Design review of a minibinder for a protochlorophyllide reductase subunit B-like domain

The target was a protein from unclassified Candidatus Omnitrophota that contains a light-independent protochlorophyllide reductase subunit B-like C-terminal domain, and the sequence used may cover just one domain. Its site was a mostly helical patch of hydrophobic side chains with charged residues along the edge.

Target sequence: MDWEKSVEEKFKRLLEKVPVFLRGMAEEKVSRKAESLAGKEGRPQVTEKDMVDAFFAETPFGFHGPMKNDMKDLGIDYTKYGHVR

Starting binder, 94 residues: SARRFLDRVYESFRLLFQTDKEYLSIPKDIRKEMRKRLRKFYKKGEKKVKKEGDKEARKKVKKLLSKFSKFARKVFKKYGFDLLVEFLDFVESS

Predicted complex (target, then binder):
Amino acid sequence: MDWEKSVEEKFKRLLEKVPVFLRGMAEEKVSRKAESLAGKEGRPQVTEKDMVDAFFAETPFGFHGPMKNDMKDLGIDYTKYGHVR
Amino acid sequence: SARRFLDRVYESFRLLFQTDKEYLSIPKDIRKEMRKRLRKFYKKGEKKVKKEGDKEARKKVKKLLSKFSKFARKVFKKYGFDLLVEFLDFVESS
């Protein structure tokens, strides 16, 4: 499935922030979830909302704090998609 | 595929054992036992992947993972490494 180009770049940058032992599984679980979210709505591309929602859905709760900080550092405003500060 | 799942799980633990400061603070004899059990998990998983259809192999690999994870969870809880316990949950939920 296609990703919006800027979204794919942000996804790669977020993965670089993930601890190396988690990175492979995180990439698989998050990308699969993001593509599922886009596909359920019949959309041809993964959007920033899909990617952000997928990260929140697949990331263990104890890692949400660091994840939110990483998103802020990359200019991703997750609150506009309904996620709590 | 069952092969990809098995290899991904194994690689994640290998990297954890090499890089994670909390894990590396665990006594050497316990870390040696952890590596032994991880290798046993992988070898048994490989046999299932080679012998079974993909769906059945994945089920059996997940059972083998649960056994390994039970031991790892006891160790991580003993040392208070809550994030590593969450990592186990993350891996098993795949």

All structures and binding effects described here were model predictions, and experiments might show something different.

The starting binder, which served as the first reference, met the target mainly through helices 1 and 5. On helix 1, R4 and R8 formed salt bridges with target E28, S12 hydrogen-bonded to the backbone of target F21, and L15 and L16 lay against that same residue. On helix 5, L83 and E86 met the target around G62, F87 touched target F21 and L22, and F90 reached across target L22, M25, A26, K29 and P60. Each variant was made from the reference of the moment and compared with it.

The first edit, L84M, was predicted to be detrimental to binding. L84, on helix 5, had no steady contact with the target, whereas methionine reached target F21. The added contact did not explain the loss, though a more flexible side chain may have cost more to order than it gained. The edit was dropped.

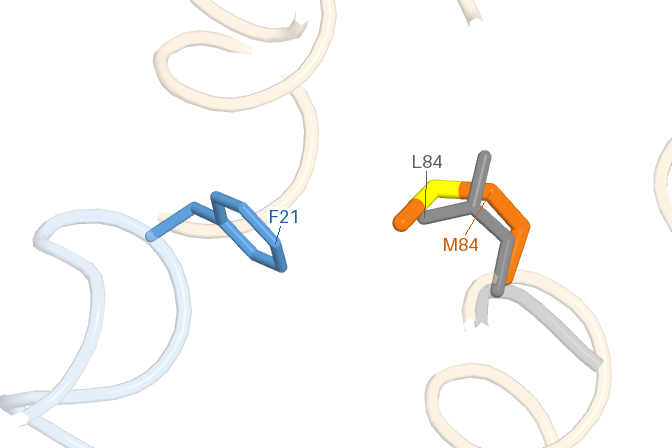
L84M beside target F21, with the old side chain in gray, the new one in orange and the target in blue. The close-ups each come from a single predicted structure, whose polar contacts are dashed; the text follows the consensus of the predictions, so the two can differ.

The binder with L15H+L83A+F90I was expected to bind far less avidly than the reference. L15 had covered target V20 and F21, L83 had rested on target G62 and F63, and F90 had spanned the middle of the site. The variant could not be placed reliably on the target. Shrinking two hydrophobic side chains and making a third polar probably removed too much nonpolar surface, but their separate effects were unknown.

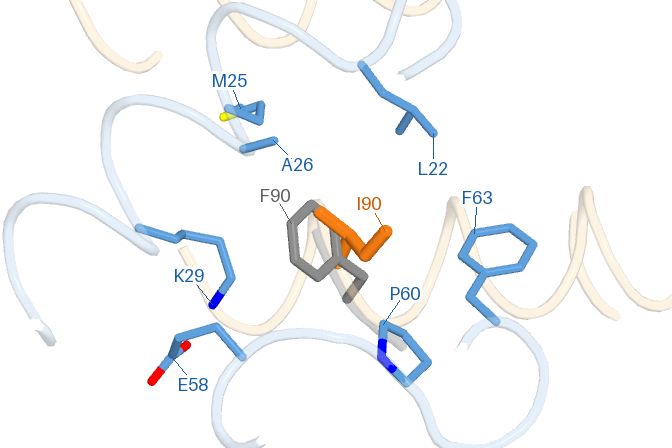
F90I among target L22, M25, A26, K29, E58, P60 and F63.

With F87V, the modelled result was an improvement in binding. Valine at this helix 5 position kept the phenylalanine's contacts with target F21 and L22 and added target F63, although binder L15 lost touch with target V20. A compact branched side chain may have fitted between the target's aromatic rings better than another ring did. This variant became the reference.

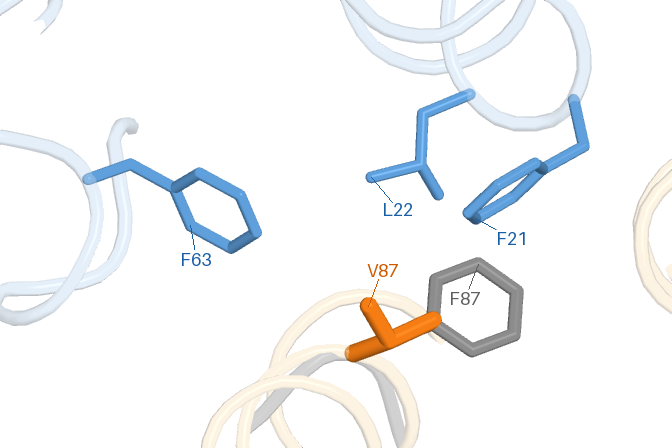
F87V with target F21, L22 and F63.

As far as predicted binding went, V87L was strongly detrimental. Leucine touched target F21, L22 and F63 just as valine had, so the contacts alone gave no reason for the drop. Leucine is longer and branches farther from the backbone, which suggested that shape mattered here as well as hydrophobicity. V87 stayed.

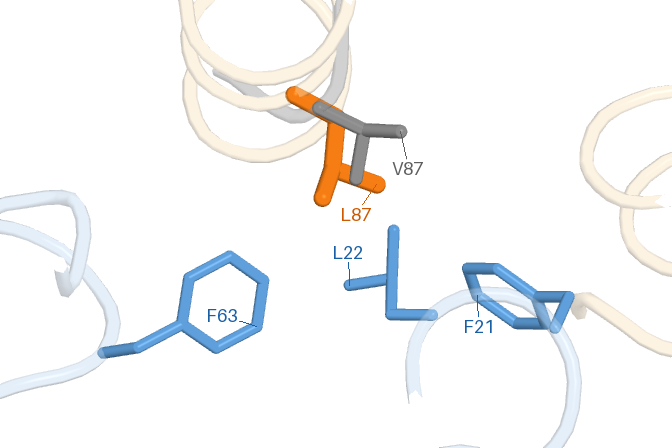
V87L with target F21, L22 and F63.

A binder carrying S12Y+V91Y was predicted to hold the target much less tightly than the reference. S12 had hydrogen-bonded to the backbone of target F21, and V91, on helix 5, had leaned on target M25. No dependable bound arrangement emerged for the variant. Both positions lay close to the target, so either tyrosine could have been too bulky, and the first probably also forfeited the serine's bond.

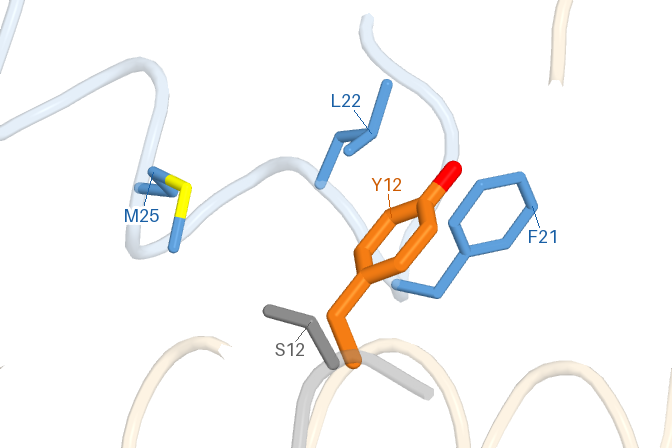
S12Y near target F21, L22 and M25, with the variant laid onto the earlier design's pose.

Taking on F90Y left computed binding about unchanged. Tyrosine kept the contacts with target L22, K29 and P60 and gained a hydrogen bond to the backbone of target E58, but it lost those with target M25 and A26. The polar gain and the packing loss may have cancelled out. The reference kept F90.

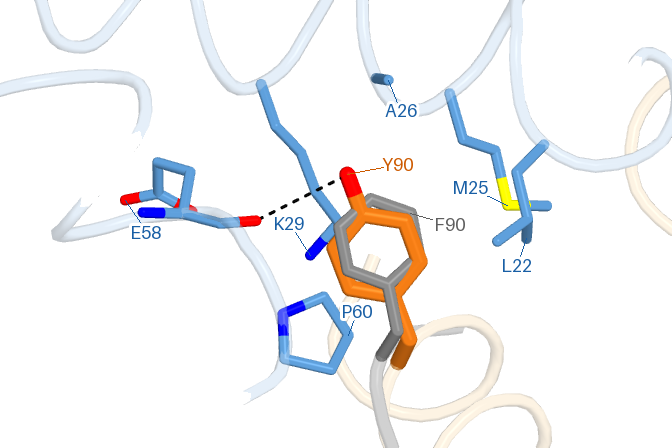
F90Y among target L22, M25, A26, K29, E58 and P60.

Y42R+K48I was beneficial for predicted binding. Both positions were on helix 3, and neither held a steady contact with the target before or after, so direct contacts did not account for the gain. An effect on the binder's own fold was possible, but neither edit was tested alone. Both joined V87 in the new reference.

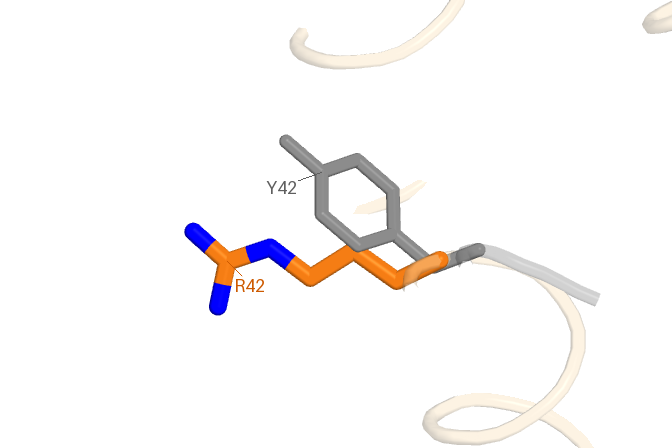
Y42R, with no target residue close enough to be drawn.

With F90V, the binder was expected to bind far less avidly. In this reference, F90 lay against target L22, M25, A26, K29 and P60, and its backbone hydrogen-bonded to target K29. Valine retained only the P60 contact, and binder E86 also lost a hydrogen bond to the backbone of target F61. The side chain that had suited position 87 seemed too short to bridge this broader surface, and the edit was discarded.

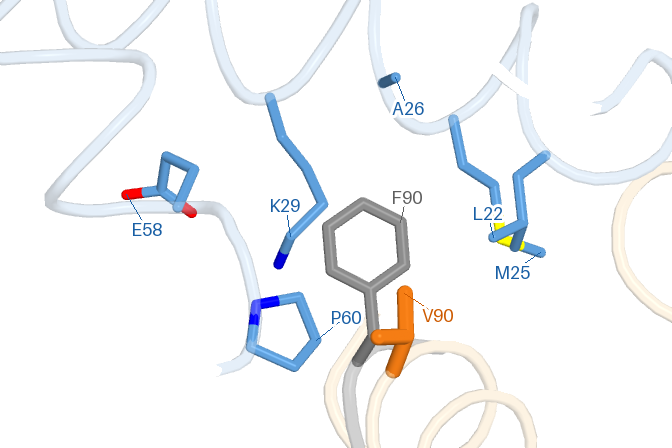
F90V among target L22, M25, A26, K29, E58 and P60.

The predicted result of R8T+D20P+E86P was a large loss of binding. R8 had touched target G24 and M25 while pairing with target E28, and D20, in the loop after helix 1, had met target F21. E86 had touched target P60 and hydrogen-bonded to the backbone of target F61 and G62. The variant's placement was uncertain. Threonine cannot form a salt bridge, and proline could have distorted the loop or helix 5, so several causes were plausible.

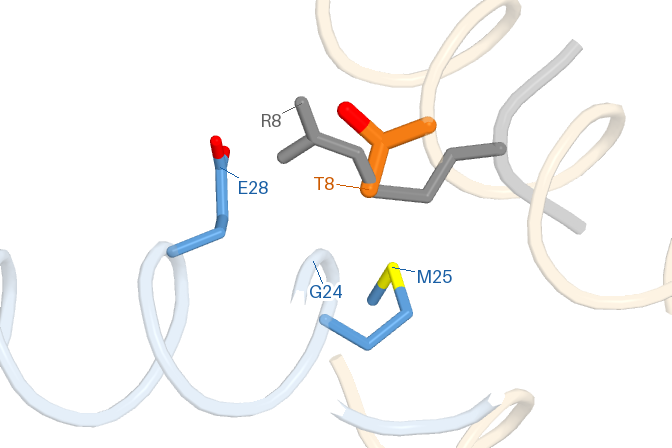
R8T near target G24, M25 and E28.

For modelled binding, E22K+S69V+A72V was highly detrimental. E22, on helix 2, and S69 and A72, on helix 4, had made no lasting contact with the target, yet the variant had no reliable bound position. Lost side-chain contacts could not explain this. Valine is a relatively poor helix former, so a disturbed helix 4 was one possibility, and the charge reversal at position 22 was another.

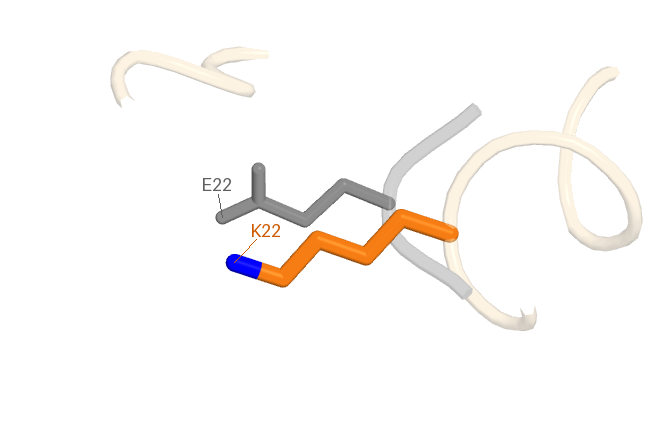
E22K, with no target residue near enough to appear.

The binder with L15F+V91L was predicted to bind much more weakly than the reference. L15 had sat against target V20 and F21, and V91 against target M25, but the new side chains could not be located on the target with confidence. Both edits kept the hydrophobic character and added bulk, which pointed to crowding at one or both positions.

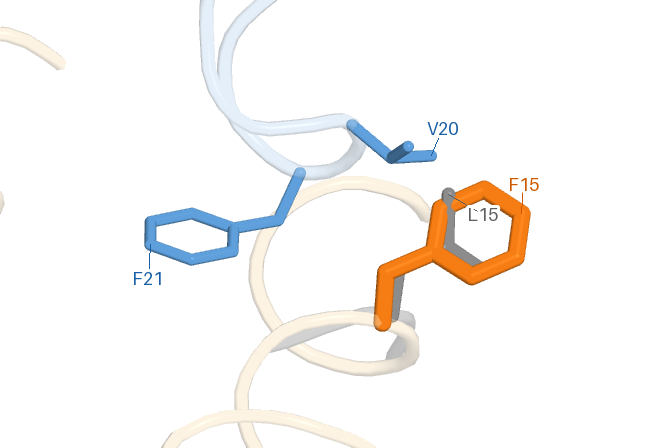
L15F beside target V20 and F21.

Adopting R8E+E86V brought a steep fall in computed binding. The variant gave no trustworthy complex, leaving only the old contacts as a guide. Glutamate at position 8 would have put a negative charge where arginine had paired with target E28. Valine at position 86 had no side-chain oxygen to accept hydrogen bonds from the backbone of target F61 and G62. Either change might have been enough.

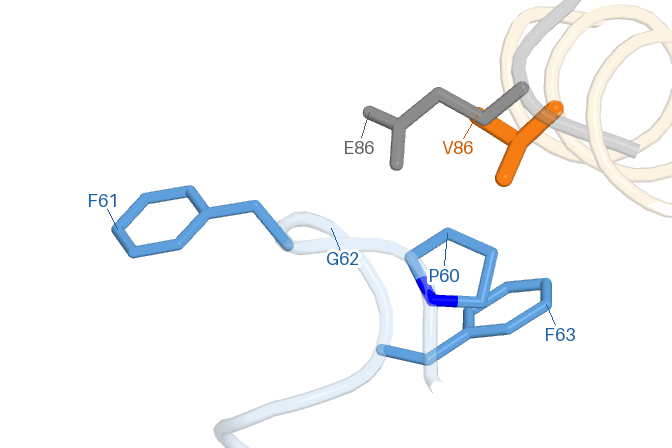
E86V near target P60, F61, G62 and F63.

As far as binding the target went, K70S was predicted to be about neutral. Neither lysine nor serine at this helix 4 position engaged the target steadily, which was consistent with so little change. The reference kept K70.

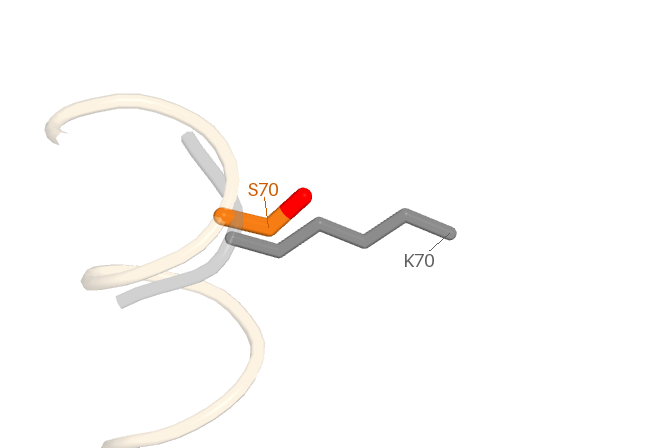
K70S, with no target residue within drawing range.

The D20W variant was expected to bind far less avidly than the reference. Aspartate in this binder loop had touched target F21, and tryptophan kept that contact while also reaching target P19. The wider contact left the loss unexplained, although the loop may have needed a small or charged residue to hold its shape. As with L84M, touching more of the target did not improve the prediction.

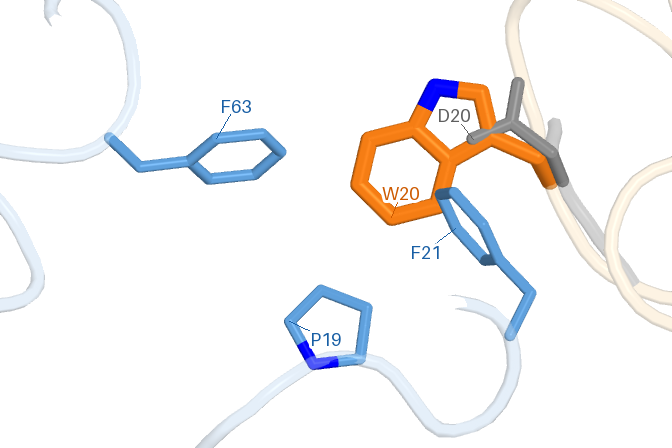
D20W with target P19, F21 and F63.

With L15H+V87F, the outcome was a large predicted loss of binding. Histidine still met target V20 and F21, but it brought a polar ring to a nonpolar surface. Phenylalanine at position 87 gave up target F63, undoing the earlier gain. Binder R8 also shifted off target G24 and M25 and against E28, while binder S94 gained a hydrogen bond to target K29. The reversal probably contributed, though the histidine's share could not be separated.

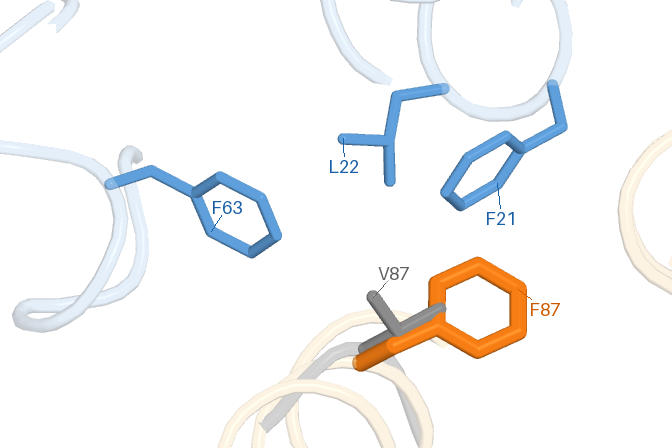
V87F with target F21, L22 and F63.

R8K+T19I+E86M was strongly detrimental to computed binding. Lysine kept the positive charge but touched only target M25, with no salt bridge to target E28. Isoleucine, at the end of helix 1, settled against target F21, where threonine had only grazed V20 and F21. Methionine lay on target G62 and F63 without glutamate's hydrogen bonds to the backbone. Binder L83 also lost target G62, and binder V87 lost target F63. The new nonpolar contacts apparently did not make up for these losses.

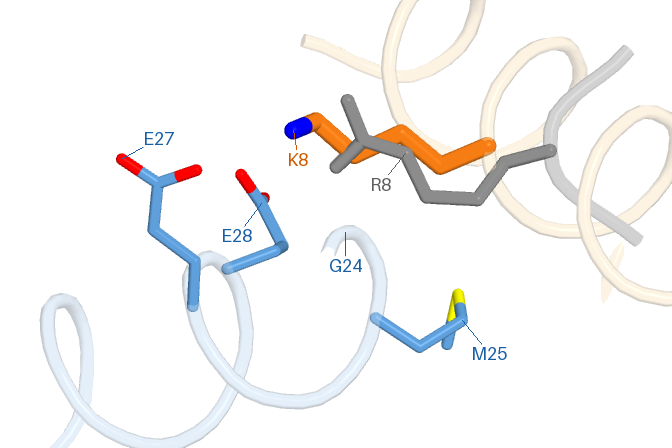
R8K near target G24, M25, E27 and E28.

The binder with R8I+F90Y+V91A was predicted to bind more avidly than the reference. Isoleucine gave up the salt bridge but lay along target G24, M25 and E28, and binder R4 still paired with E28. Tyrosine hydrogen-bonded to the backbone of target E58, this time keeping all of the phenylalanine's contacts, and alanine still touched target M25. Binder S12 gained contact with target M25 and binder S94 bonded to target K29, while binder V87 lost target F21.

Since F90Y alone had been about neutral in an earlier reference, the smaller residues at positions 8 and 91 may have let the helices settle more closely around target M25. No variant isolated that effect, so the credit belonged to the set. All three edits entered the reference.

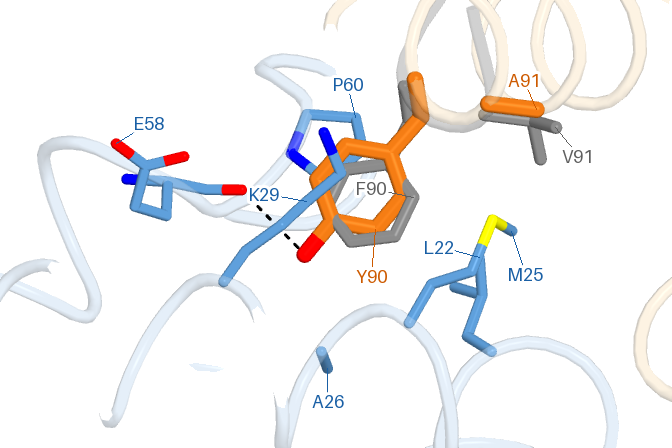
F90Y+V91A among target L22, M25, A26, K29, E58 and P60.

Introducing Y90N led to a large loss of modelled binding. Tyrosine had linked the target's L22 to K29 stretch with its E58 and P60, and with asparagine no convincing complex was found. Asparagine can form hydrogen bonds but offers little nonpolar surface. Together with F90V, this suggested that the broad aromatic ring was what mattered most here. Y90 stayed.

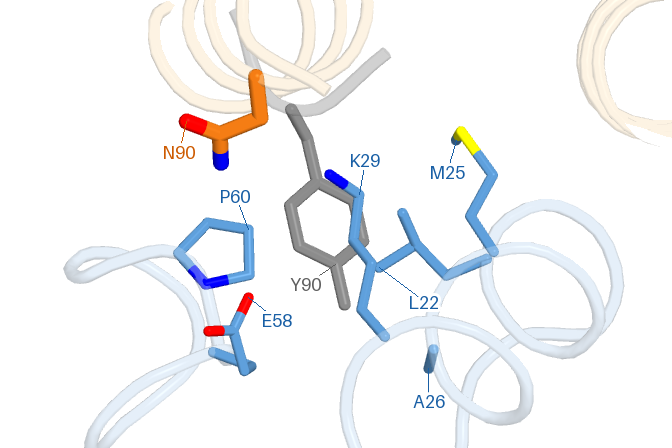
Y90N among target L22, M25, A26, K29, E58 and P60, with the variant laid onto the earlier design's pose.

In terms of predicted binding, L83P was severely detrimental. Leucine had covered target G62 and F63, whereas proline only brushed F63. Proline has less reach and lacks the backbone hydrogen used in helical bonding, so it may have both uncovered this patch and strained helix 5. The edit was dropped.

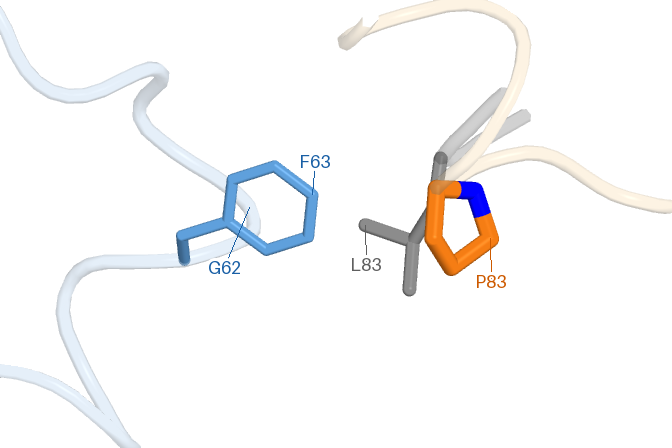
L83P beside target G62 and F63.

The best design overall carried R8I+Y42R+K48I+F87V+F90Y+V91A. It was predicted to bind far better than the starting binder, and its interface was modelled with confidence.

Final binder: SARRFLDIVYESFRLLFQTDKEYLSIPKDIRKEMRKRLRKFRKKGEKIVKKEGDKEARKKVKKLLSKFSKFARKVFKKYGFDLLVEVLDYAESS

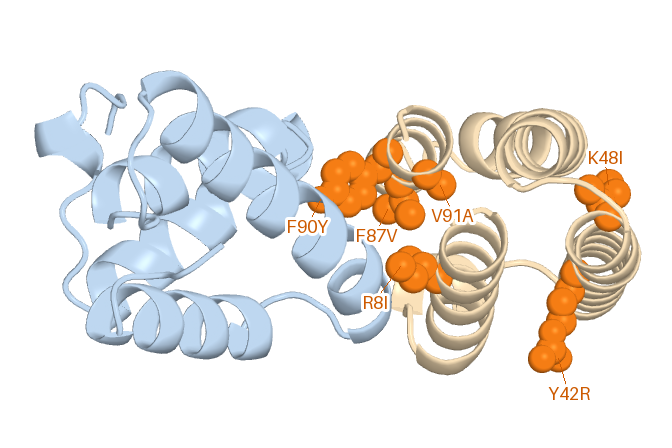
The whole final complex, with the target in pale blue, the binder in pale orange and the side chains that differ from the start as orange spheres.

The predictions favored a binder that covered the target's hydrophobic patch with helices 1 and 5 and hydrogen-bonded to the backbone around it. On helix 5, that meant an aromatic ring at position 90, a compact valine at 87 against target L22 and F63, and leucine at 83 over target G62 and F63. Tyrosine at 90 did best alongside alanine at 91 and isoleucine at 8, all bordering target M25. The best design also kept S12 and E86 for bonds to the target backbone, L15, L16 and D20 around target F21, R4 opposite target E28, and S93 and S94 at target K29, though of these only D20 was edited alone. Away from the site, binder R42 and I48 were favored as a pair.

The predictions went against small nonaromatic residues at binder position 90, leucine or phenylalanine at 87, proline at 83, methionine at 84 and tryptophan at 20. On the weaker evidence of combined edits, they also disfavored added bulk at 12, 15 and 91, histidine at 15, and replacing the glutamate at 86. Overall, they favored a close fit around one large aromatic anchor over larger side chains that simply reached more of the target.